Tuning a nanobody against a DUF3052 protein

The target is a bacterial DUF3052 domain-containing protein. The site of interest is a largely helical surface, bordered by loops and a strand, where hydrophobic side chains lie among lysines and other polar residues. The binder is a nanobody, a single antibody domain with three binding loops, CDR1, CDR2 and CDR3.

Target sequence: MAGYSGKSLGDKLGLKAGMKVYFKNLPEEVQKELKEHIKEIKIVKTVKGTLDYLHVFEKETKELKKQFPKLVENLAEKGMIWISWPKGSSKVPTDLNENIVREIGLELGIVDVKVCAVSEIWSGLKFYKRKK

Starting nanobody: QVQLQESGGGSVQAGGSLTLSCAASGYVFDLFGMGWFRQAPGKENEGVAAISSNGDRITYADSVKGRFTISRDNAKDTVYLRMNSLKPEDTAIYYCASLVGFNGNTYDFLYWGQGTQVTVSS

Predicted structure:
Amino acid sequence: MAGYSGKSLGDKLGLKAGMKVYFKNLPEEVQKELKEHIKEIKIVKTVKGTLDYLHVFEKETKELKKQFPKLVENLAEKGMIWISWPKGSSKVPTDLNENIVREIGLELGIVDVKVCAVSEIWSGLKFYKRKK
Amino acid sequence: QVQLQESGGGSVQAGGSLTLSCAASGYVFDLFGMGWFRQAPGKENEGVAAISSNGDRITYADSVKGRFTISRDNAKDTVYLRMNSLKPEDTAIYYCASLVGFNGNTYDFLYWGQGTQVTVSS
């Protein structure tokens, strides 16, 4: 289970100073855990250009399928995408799970590398571009 | 560079109204909660009102409930404080602040504005 290392959430997610970062629907409890990293990163408002870190929080497969291609199109060669969905234990309604999120990412040509608890409510799956 | 710029302060007689604005730039305004805070001469800084990033959670200090209204326009990166039925006790420097992790109860501060003076005379 993610979170047993004692590292801060931002370190576990791979946030580093100077990164160009996009967040969508970032929950307030996750914001609190990321406070110090937030001061050091360059958060962008829209998915455009070349981004080092993209993290979206979603509850619906339909919405994830609409936006995920754009995330991949704007992902830096060594950047990462995190997709987060509610844990089954959170009782937040969702039709997403790890397998569905993985399948969508793989269909878009990127690879999953790590699963992590992001908060008590949210799980996350990390993706990178395939190496050529 | 992050900037929070308050405006709309001034002098008004008791019973009057003012609306404060706080324009944000240099960061992604709609990811974070916003709050209004005030400091009267010789007193501690106190919270006046706070609003979540999407506006679905709002809190007020007891001393201003029913008289003040906080709102935000995420398209304009601006937060407002409409102040009605002003009292001399409302005289203070008013600051806007960007909040991290606002859940309706607790938060941390991210950025602060420069402040705008509100003076209410009897």

Residues are numbered sequentially along each chain, without an antibody numbering scheme. Every structure and every shift in binding described here is a computed prediction, with no measurement behind it.

In the starting model, the nanobody's Val28, Leu31 and Phe32 in CDR1 cover a patch that includes target Leu26, Ile38 and Ile43. CDR3 runs along target Gln31, Lys35, Ile38 and Lys39, and framework Asp77 forms a salt bridge with target Lys45. This design is the first baseline. Each step alters the current baseline and replaces it only if the prediction improves.

Step 1 makes p.Leu99His + p.Val100Trp in CDR3, and the calculation strongly disfavors it. In the baseline, Leu99 only grazes target Gln31, while Val100 rests against it. The variant has no reliable placement on the target, so its contacts are unknown. Tryptophan may be too bulky for the valine's space, though the histidine could matter as much.

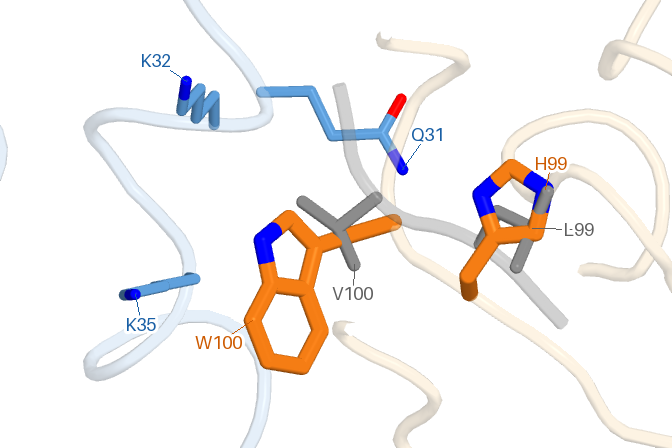
The p.Leu99His + p.Val100Trp substitutions near target Gln31, Lys32 and Lys35, with old side chains in gray, new ones in orange and target residues in blue. Only one of the repeated predictions is pictured each time, with dashes for its possible hydrogen bonds; the discussion ignores those that don't recur across predictions.

Step 2, p.Asp30Arg + p.Ser52Arg, is predicted to bind far more weakly. Asp30 in CDR1 sits at the fringe of target Lys45, and Ser52 in CDR2 at the fringe of target Glu28. No dependable complex emerges. Turning a negative charge positive beside a lysine could be costly, but that is an inference from the old structure.

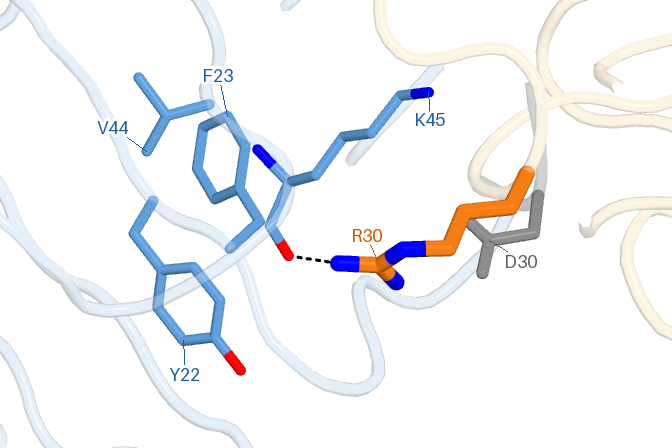
The p.Asp30Arg substitution beside target Tyr22, Phe23, Val44 and Lys45.

Step 3 exchanges two CDR3 side chains with p.Leu99Phe + p.Phe102Leu, and predicted affinity is much lower. The original residues only brush target Gln31 and Glu28, respectively, yet the variant cannot be placed with confidence. Such light contacts do not explain the loss. These side chains may help shape the loop.

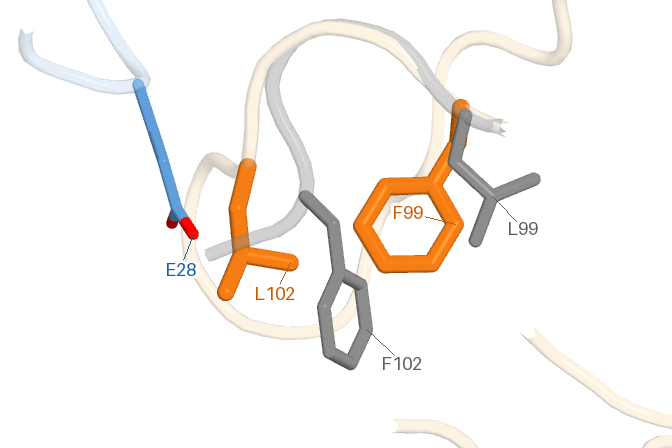
The p.Leu99Phe + p.Phe102Leu substitutions with target Glu28.

Step 4, p.Ser53Arg + p.Gly101Asn, gives a poorer predicted binder. Ser53 in CDR2 has no lasting contact, whereas arginine reaches target Glu28 for a salt bridge and hydrogen bonds to target Gln31 and the Leu26 backbone. In CDR3, Asn101 leans on target Lys32 and loses the backbone hydrogen bond that glycine makes to target Gln31. The neighboring Val100 now bonds to that glutamine and shifts its packing to target Ile38. The CDR3 rearrangement may cost more than the arginine brings.

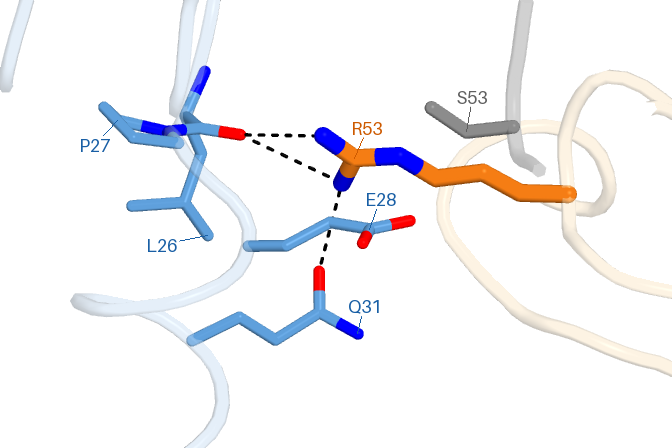
The p.Ser53Arg substitution with target Leu26, Pro27, Glu28 and Gln31.

Step 5 introduces p.Asp108Glu + p.Leu110Pro in CDR3 and is heavily disfavored by the calculation. Beforehand, Asp108 lies against target Lys35, and Leu110 against target Ile38 and Lys39. Afterward there is no trustworthy arrangement to inspect. Proline is the likelier cause, since it restricts the backbone and lacks leucine's reach, while glutamate keeps the original charge.

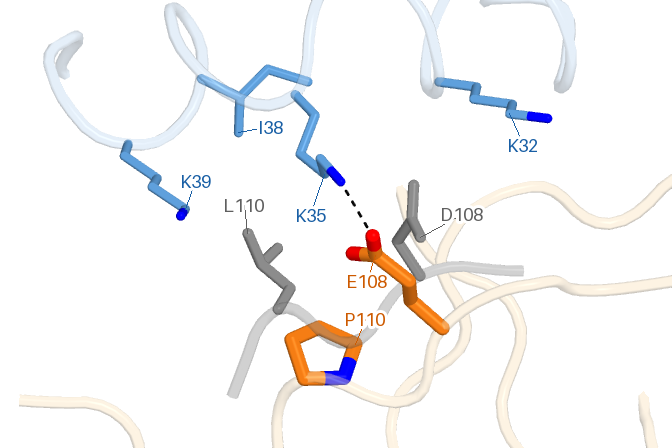
The p.Asp108Glu + p.Leu110Pro substitutions alongside target Lys32, Lys35, Ile38 and Lys39.

In step 6, p.Leu99Arg + p.Leu110Ile, predicted affinity is far lower. The model finds no convincing way to seat the nanobody. Isoleucine keeps the hydrophobic character that Leu110 offers target Ile38 and Lys39, so the new charge at nanobody position 99 is the more drastic change, although the two effects cannot be separated.

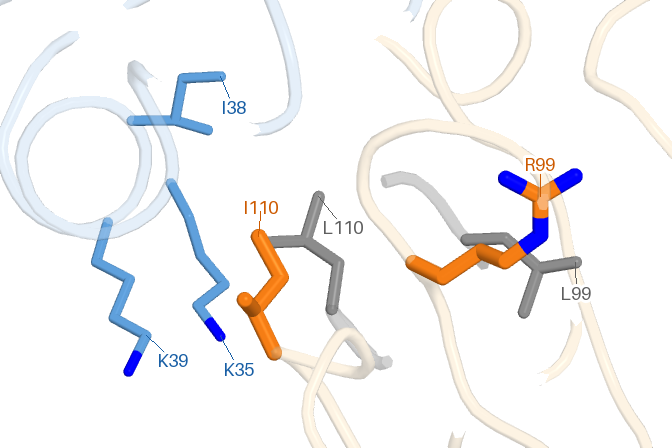
The p.Leu99Arg + p.Leu110Ile substitutions with target Lys35, Ile38 and Lys39.

Step 7 combines p.Phe32Gly + p.Leu99Asn and yields a much poorer predicted binder. Glycine removes the CDR1 ring that covers target Gln31 and Ile38, and asparagine makes nanobody position 99 polar. The resulting complex is too uncertain to read. Every replacement of Leu99 has now accompanied a large drop, always with a second substitution present.

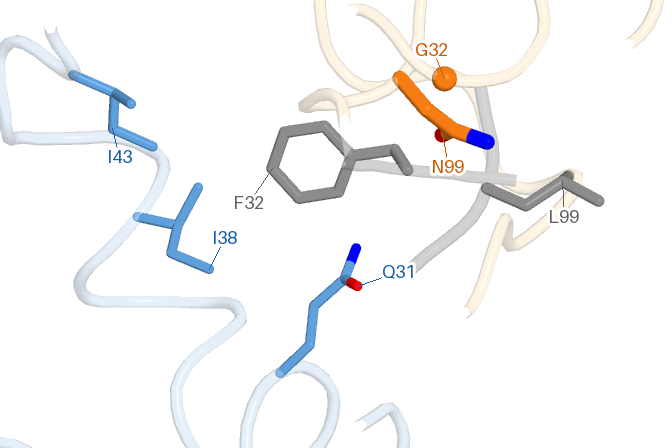
The p.Phe32Gly + p.Leu99Asn substitutions near target Gln31, Ile38 and Ile43.

Step 8, p.Leu31Phe + p.Ser53Arg, is predicted to bind more tightly. In CDR1, Phe31 keeps leucine's contacts with target Leu26 and Ile43 and its backbone hydrogen bond to target Gln31, and adds packing against target Phe23 and Gln31. The broad ring appears to fill this mostly hydrophobic patch more completely. Arg53 again pairs its positive charge with target Glu28 and bonds to the target's Leu26 backbone, using a reach that serine lacks.

Elsewhere, nanobody Asp108 gains contact with target Lys32, while Val28 and Leu110 let go of target Val44 and Ile38, respectively. Both substitutions enter the new baseline. Since arginine appears here and in step 4, the earlier loss more plausibly came from Asn101.

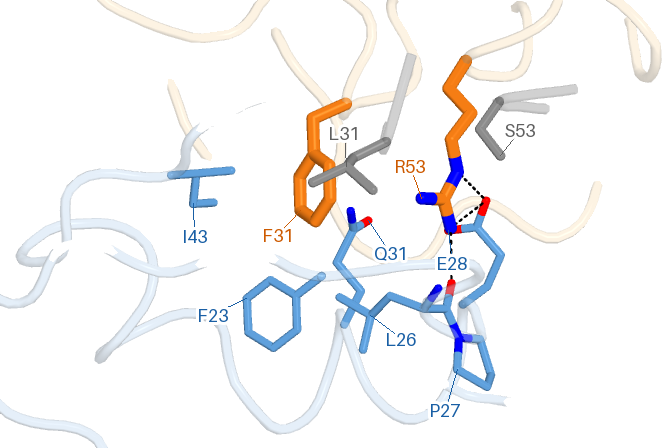
The p.Leu31Phe + p.Ser53Arg substitutions among target Phe23, Leu26, Glu28, Gln31 and Ile43.

Step 9 applies p.Phe31Val + p.Leu110Trp, which the calculation strongly disfavors. No reliable binding geometry is found. Valine is probably too short to span target Phe23, Leu26 and Ile43 as the ring does, and tryptophan may crowd the spot where Leu110 meets target Lys39.

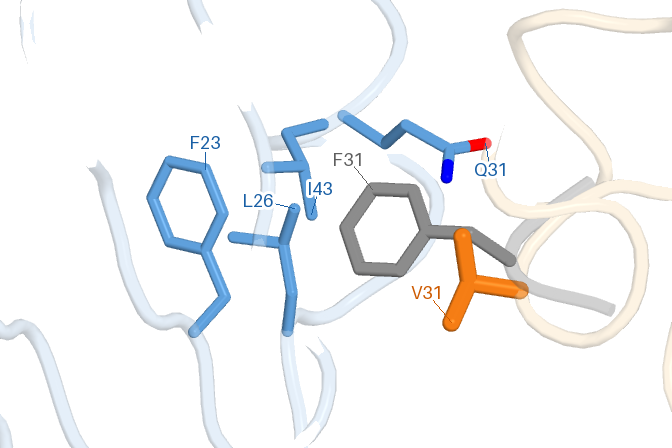
The p.Phe31Val substitution, overlaid on the baseline pose, with target Phe23, Leu26, Gln31 and Ile43.

With step 10, p.Phe109Arg + p.Leu110Met, predicted affinity is higher. Where Leu110 in CDR3 touches only target Lys39, methionine lies across target Lys35, Ile38 and Lys39. Its flexible, unbranched chain seems suited to a surface made of isoleucine and the hydrocarbon stems of lysines. Nanobody Phe31 also gains contact with target Ile38. Arg109 keeps the backbone hydrogen bond that phenylalanine makes to target Lys35, so the contacts reveal no role for its side chain. The gain belongs to the pair, and both are carried into the baseline.

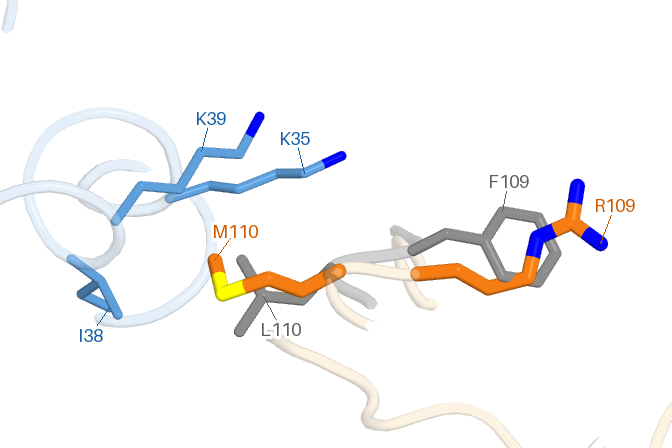
The p.Phe109Arg + p.Leu110Met substitutions beside target Lys35, Ile38 and Lys39.

Step 11, p.Arg53Tyr + p.Gly101Leu, is predicted to bind much more weakly. Tyrosine cannot reproduce arginine's salt bridge with target Glu28. Leucine adds bulk where the glycine backbone approaches target Gln31 closely enough to hydrogen bond. Either could account for the drop, and the variant's position is too uncertain to decide between them.

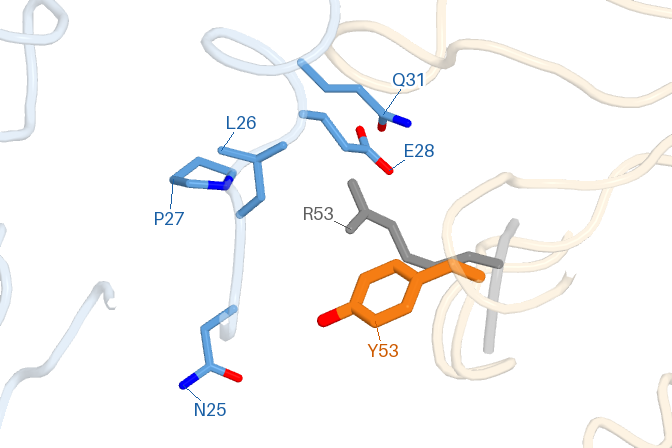
The p.Arg53Tyr substitution with target Asn25, Leu26, Pro27, Glu28 and Gln31.

Step 12 makes p.Gly101Ser + p.Phe102Leu and produces a far poorer predicted binder. In the baseline, the backbones of Gly101 and Phe102 hydrogen bond to target Gln31 and Glu28, respectively. Those bonds disappear, and the new residues merely skim the surface. Nanobody Arg53 also gives up its salt bridge with target Glu28, which pairs with nanobody Arg57 instead. New contacts from Arg53 to target Gln31 and from Val100 to target Lys32 do not appear to compensate. Even a small side chain at position 101 may disturb the loop, though the leucine could share the blame.

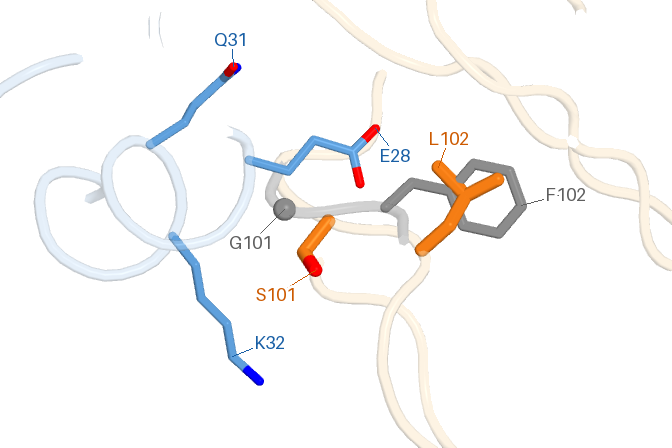
The p.Gly101Ser + p.Phe102Leu substitutions near target Glu28, Gln31 and Lys32.

For step 13, p.Phe102His + p.Met110Tyr, predicted affinity is sharply lower. The calculation settles on no credible complex. Histidine could in principle keep the backbone bond to target Glu28, but may alter the loop that presents it. A rigid tyrosine ring may fit target Lys35, Ile38 and Lys39 less readily than methionine does.

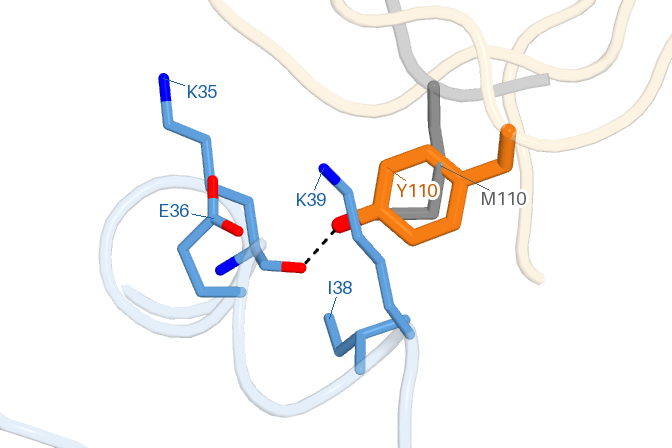
The p.Met110Tyr substitution alongside target Lys35, Glu36, Ile38 and Lys39.

Step 14, p.Asp108Glu + p.Met110Val, leaves predicted affinity essentially unchanged. The longer Glu108 stays against target Lys32 and Lys35 and adds a salt bridge to the latter. The shorter Val110 retains target Lys35 and Lys39 but no longer reaches Ile38. A gain and a loss may be canceling, and the baseline stays as it is. The tolerance of glutamate here also points toward proline as the trouble in step 5.

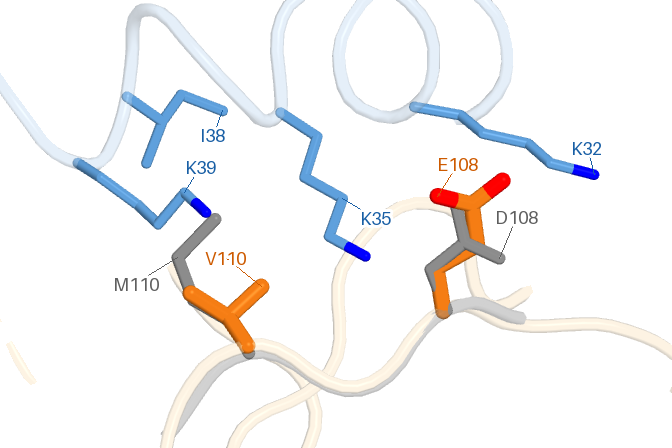
The p.Asp108Glu + p.Met110Val substitutions with target Lys32, Lys35, Ile38 and Lys39.

Step 15 restores two starting residues through p.Phe31Leu + p.Arg109Phe and is strongly disfavored by the calculation. Leu31 keeps the backbone bond to target Gln31, but its packing shrinks to target Ile43 alone. Nanobody Phe32 loses target Ile38 and Asp108 loses target Lys32, although Arg53 gains a hydrogen bond to target Gln31. Position 109 holds its backbone bond to target Lys35 either way. The contacts suggest that the missing CDR1 ring is the main cost, without excluding a contribution from Arg109.

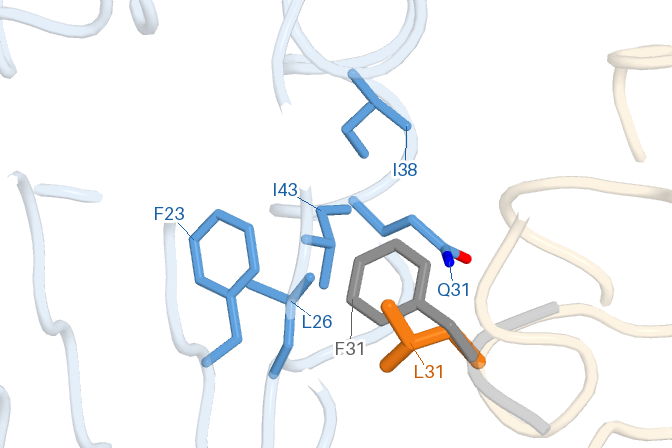
The p.Phe31Leu substitution among target Phe23, Leu26, Gln31, Ile38 and Ile43.

Step 16, p.Arg53Ser + p.Arg109Pro, is predicted to bind more weakly. Serine drops the links to target Glu28 and the Leu26 backbone, and nanobody Phe102 loses its own bond to that glutamate. Pro109 preserves the backbone bond to target Lys35, while Asp108 trades contact with target Lys32 for a salt bridge to Lys35. The loss of bonds around target Glu28 is the most plausible explanation.

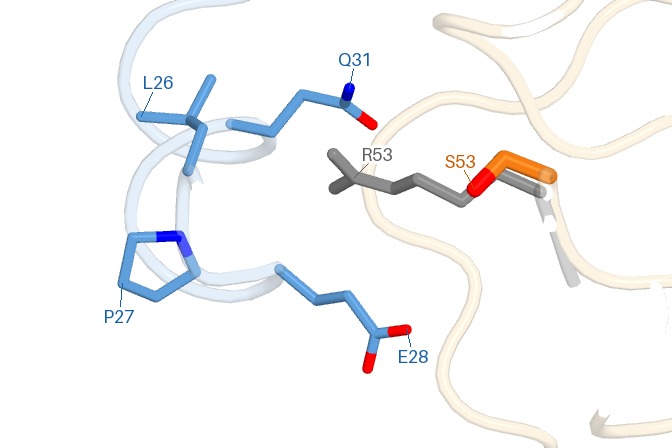
The p.Arg53Ser substitution near target Leu26, Pro27, Glu28 and Gln31.

Step 17 enlarges two side chains with p.Phe32Trp + p.Val100Ile, giving a poorer predicted binder. Neither finds a new partner: Trp32 still meets target Ile38, and Ile100 still meets target Gln31 and Lys35. Nanobody Val28 regains target Val44 and Asp108 forms a salt bridge with target Lys35, but Asp108 leaves target Lys32 and Arg109 loses its backbone bond to target Lys35. The extra bulk may nudge CDR3 out of position.

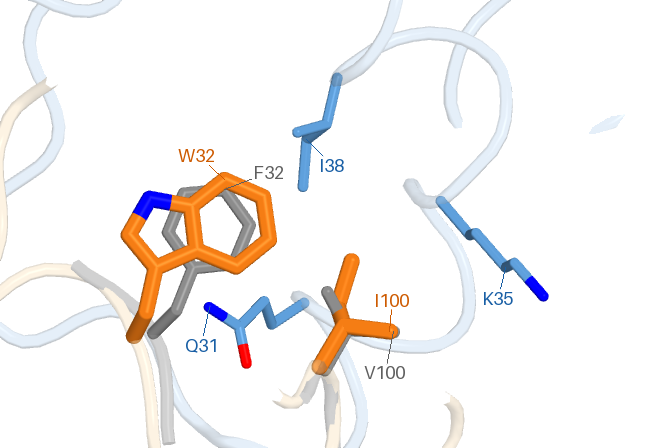
The p.Phe32Trp + p.Val100Ile substitutions beside target Gln31, Lys35 and Ile38.

In step 18, p.Phe31Asn + p.Met110Ser, predicted affinity is far lower. Both original residues supply hydrophobic packing, including against target Ile38, and both become smaller and polar. The variant cannot be positioned reliably, which is consistent with losing that packing in CDR1 and CDR3 at once.

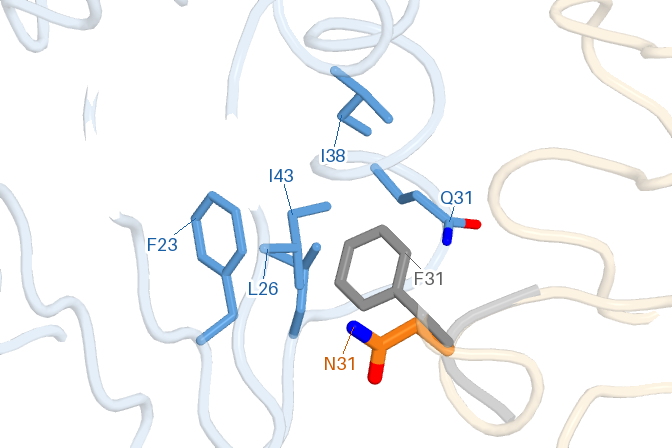
The p.Phe31Asn substitution, overlaid on the baseline pose, with target Phe23, Leu26, Gln31, Ile38 and Ile43.

The best design overall is the one from step 10, carrying p.Leu31Phe + p.Ser53Arg + p.Phe109Arg + p.Leu110Met. It is a far better predicted binder than the starting nanobody, although confidence in its modelled interface is only moderate.

Final nanobody: QVQLQESGGGSVQAGGSLTLSCAASGYVFDFFGMGWFRQAPGKENEGVAAISRNGDRITYADSVKGRFTISRDNAKDTVYLRMNSLKPEDTAIYYCASLVGFNGNTYDRMYWGQGTQVTVSS

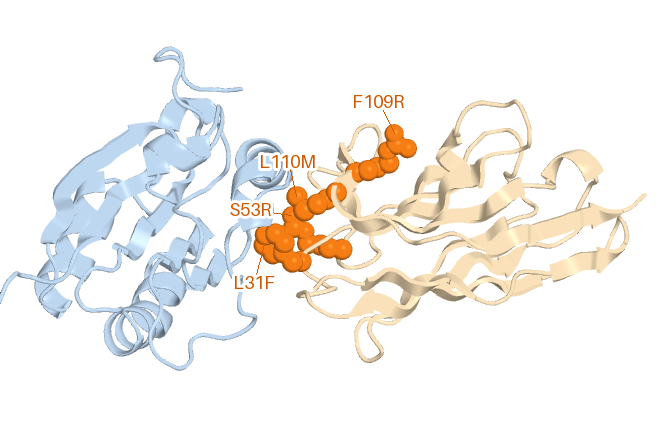
The whole final complex, with the target in pale blue, the nanobody in pale orange and the side chains that differ from the start as orange spheres.

Because the substitutions come in pairs, the preferences of single positions are inferences. The predictions favor an aromatic ring at nanobody position 31, spread over target Phe23, Leu26, Gln31, Ile38 and Ile43, with the nanobody's Val28 and Phe32 alongside. They favor a long, positive arginine at position 53 to reach target Glu28 and the Leu26 backbone. At position 110 they favor a flexible hydrophobic chain, methionine, across target Lys35, Ile38 and Lys39, though valine is tolerated together with Glu108. Either acidic residue at position 108 can sit by the target's lysines, and Arg109 makes its visible contact through the backbone.

The predictions also favor leaving the nanobody's Leu99, Val100, Gly101 and Phe102 intact, preserving the CDR3 backbone bonds to target Gln31 and Glu28. They disfavor designs with smaller or polar residues at position 31, glycine or tryptophan at 32, any side chain at 101, or proline, serine or a large ring at 110.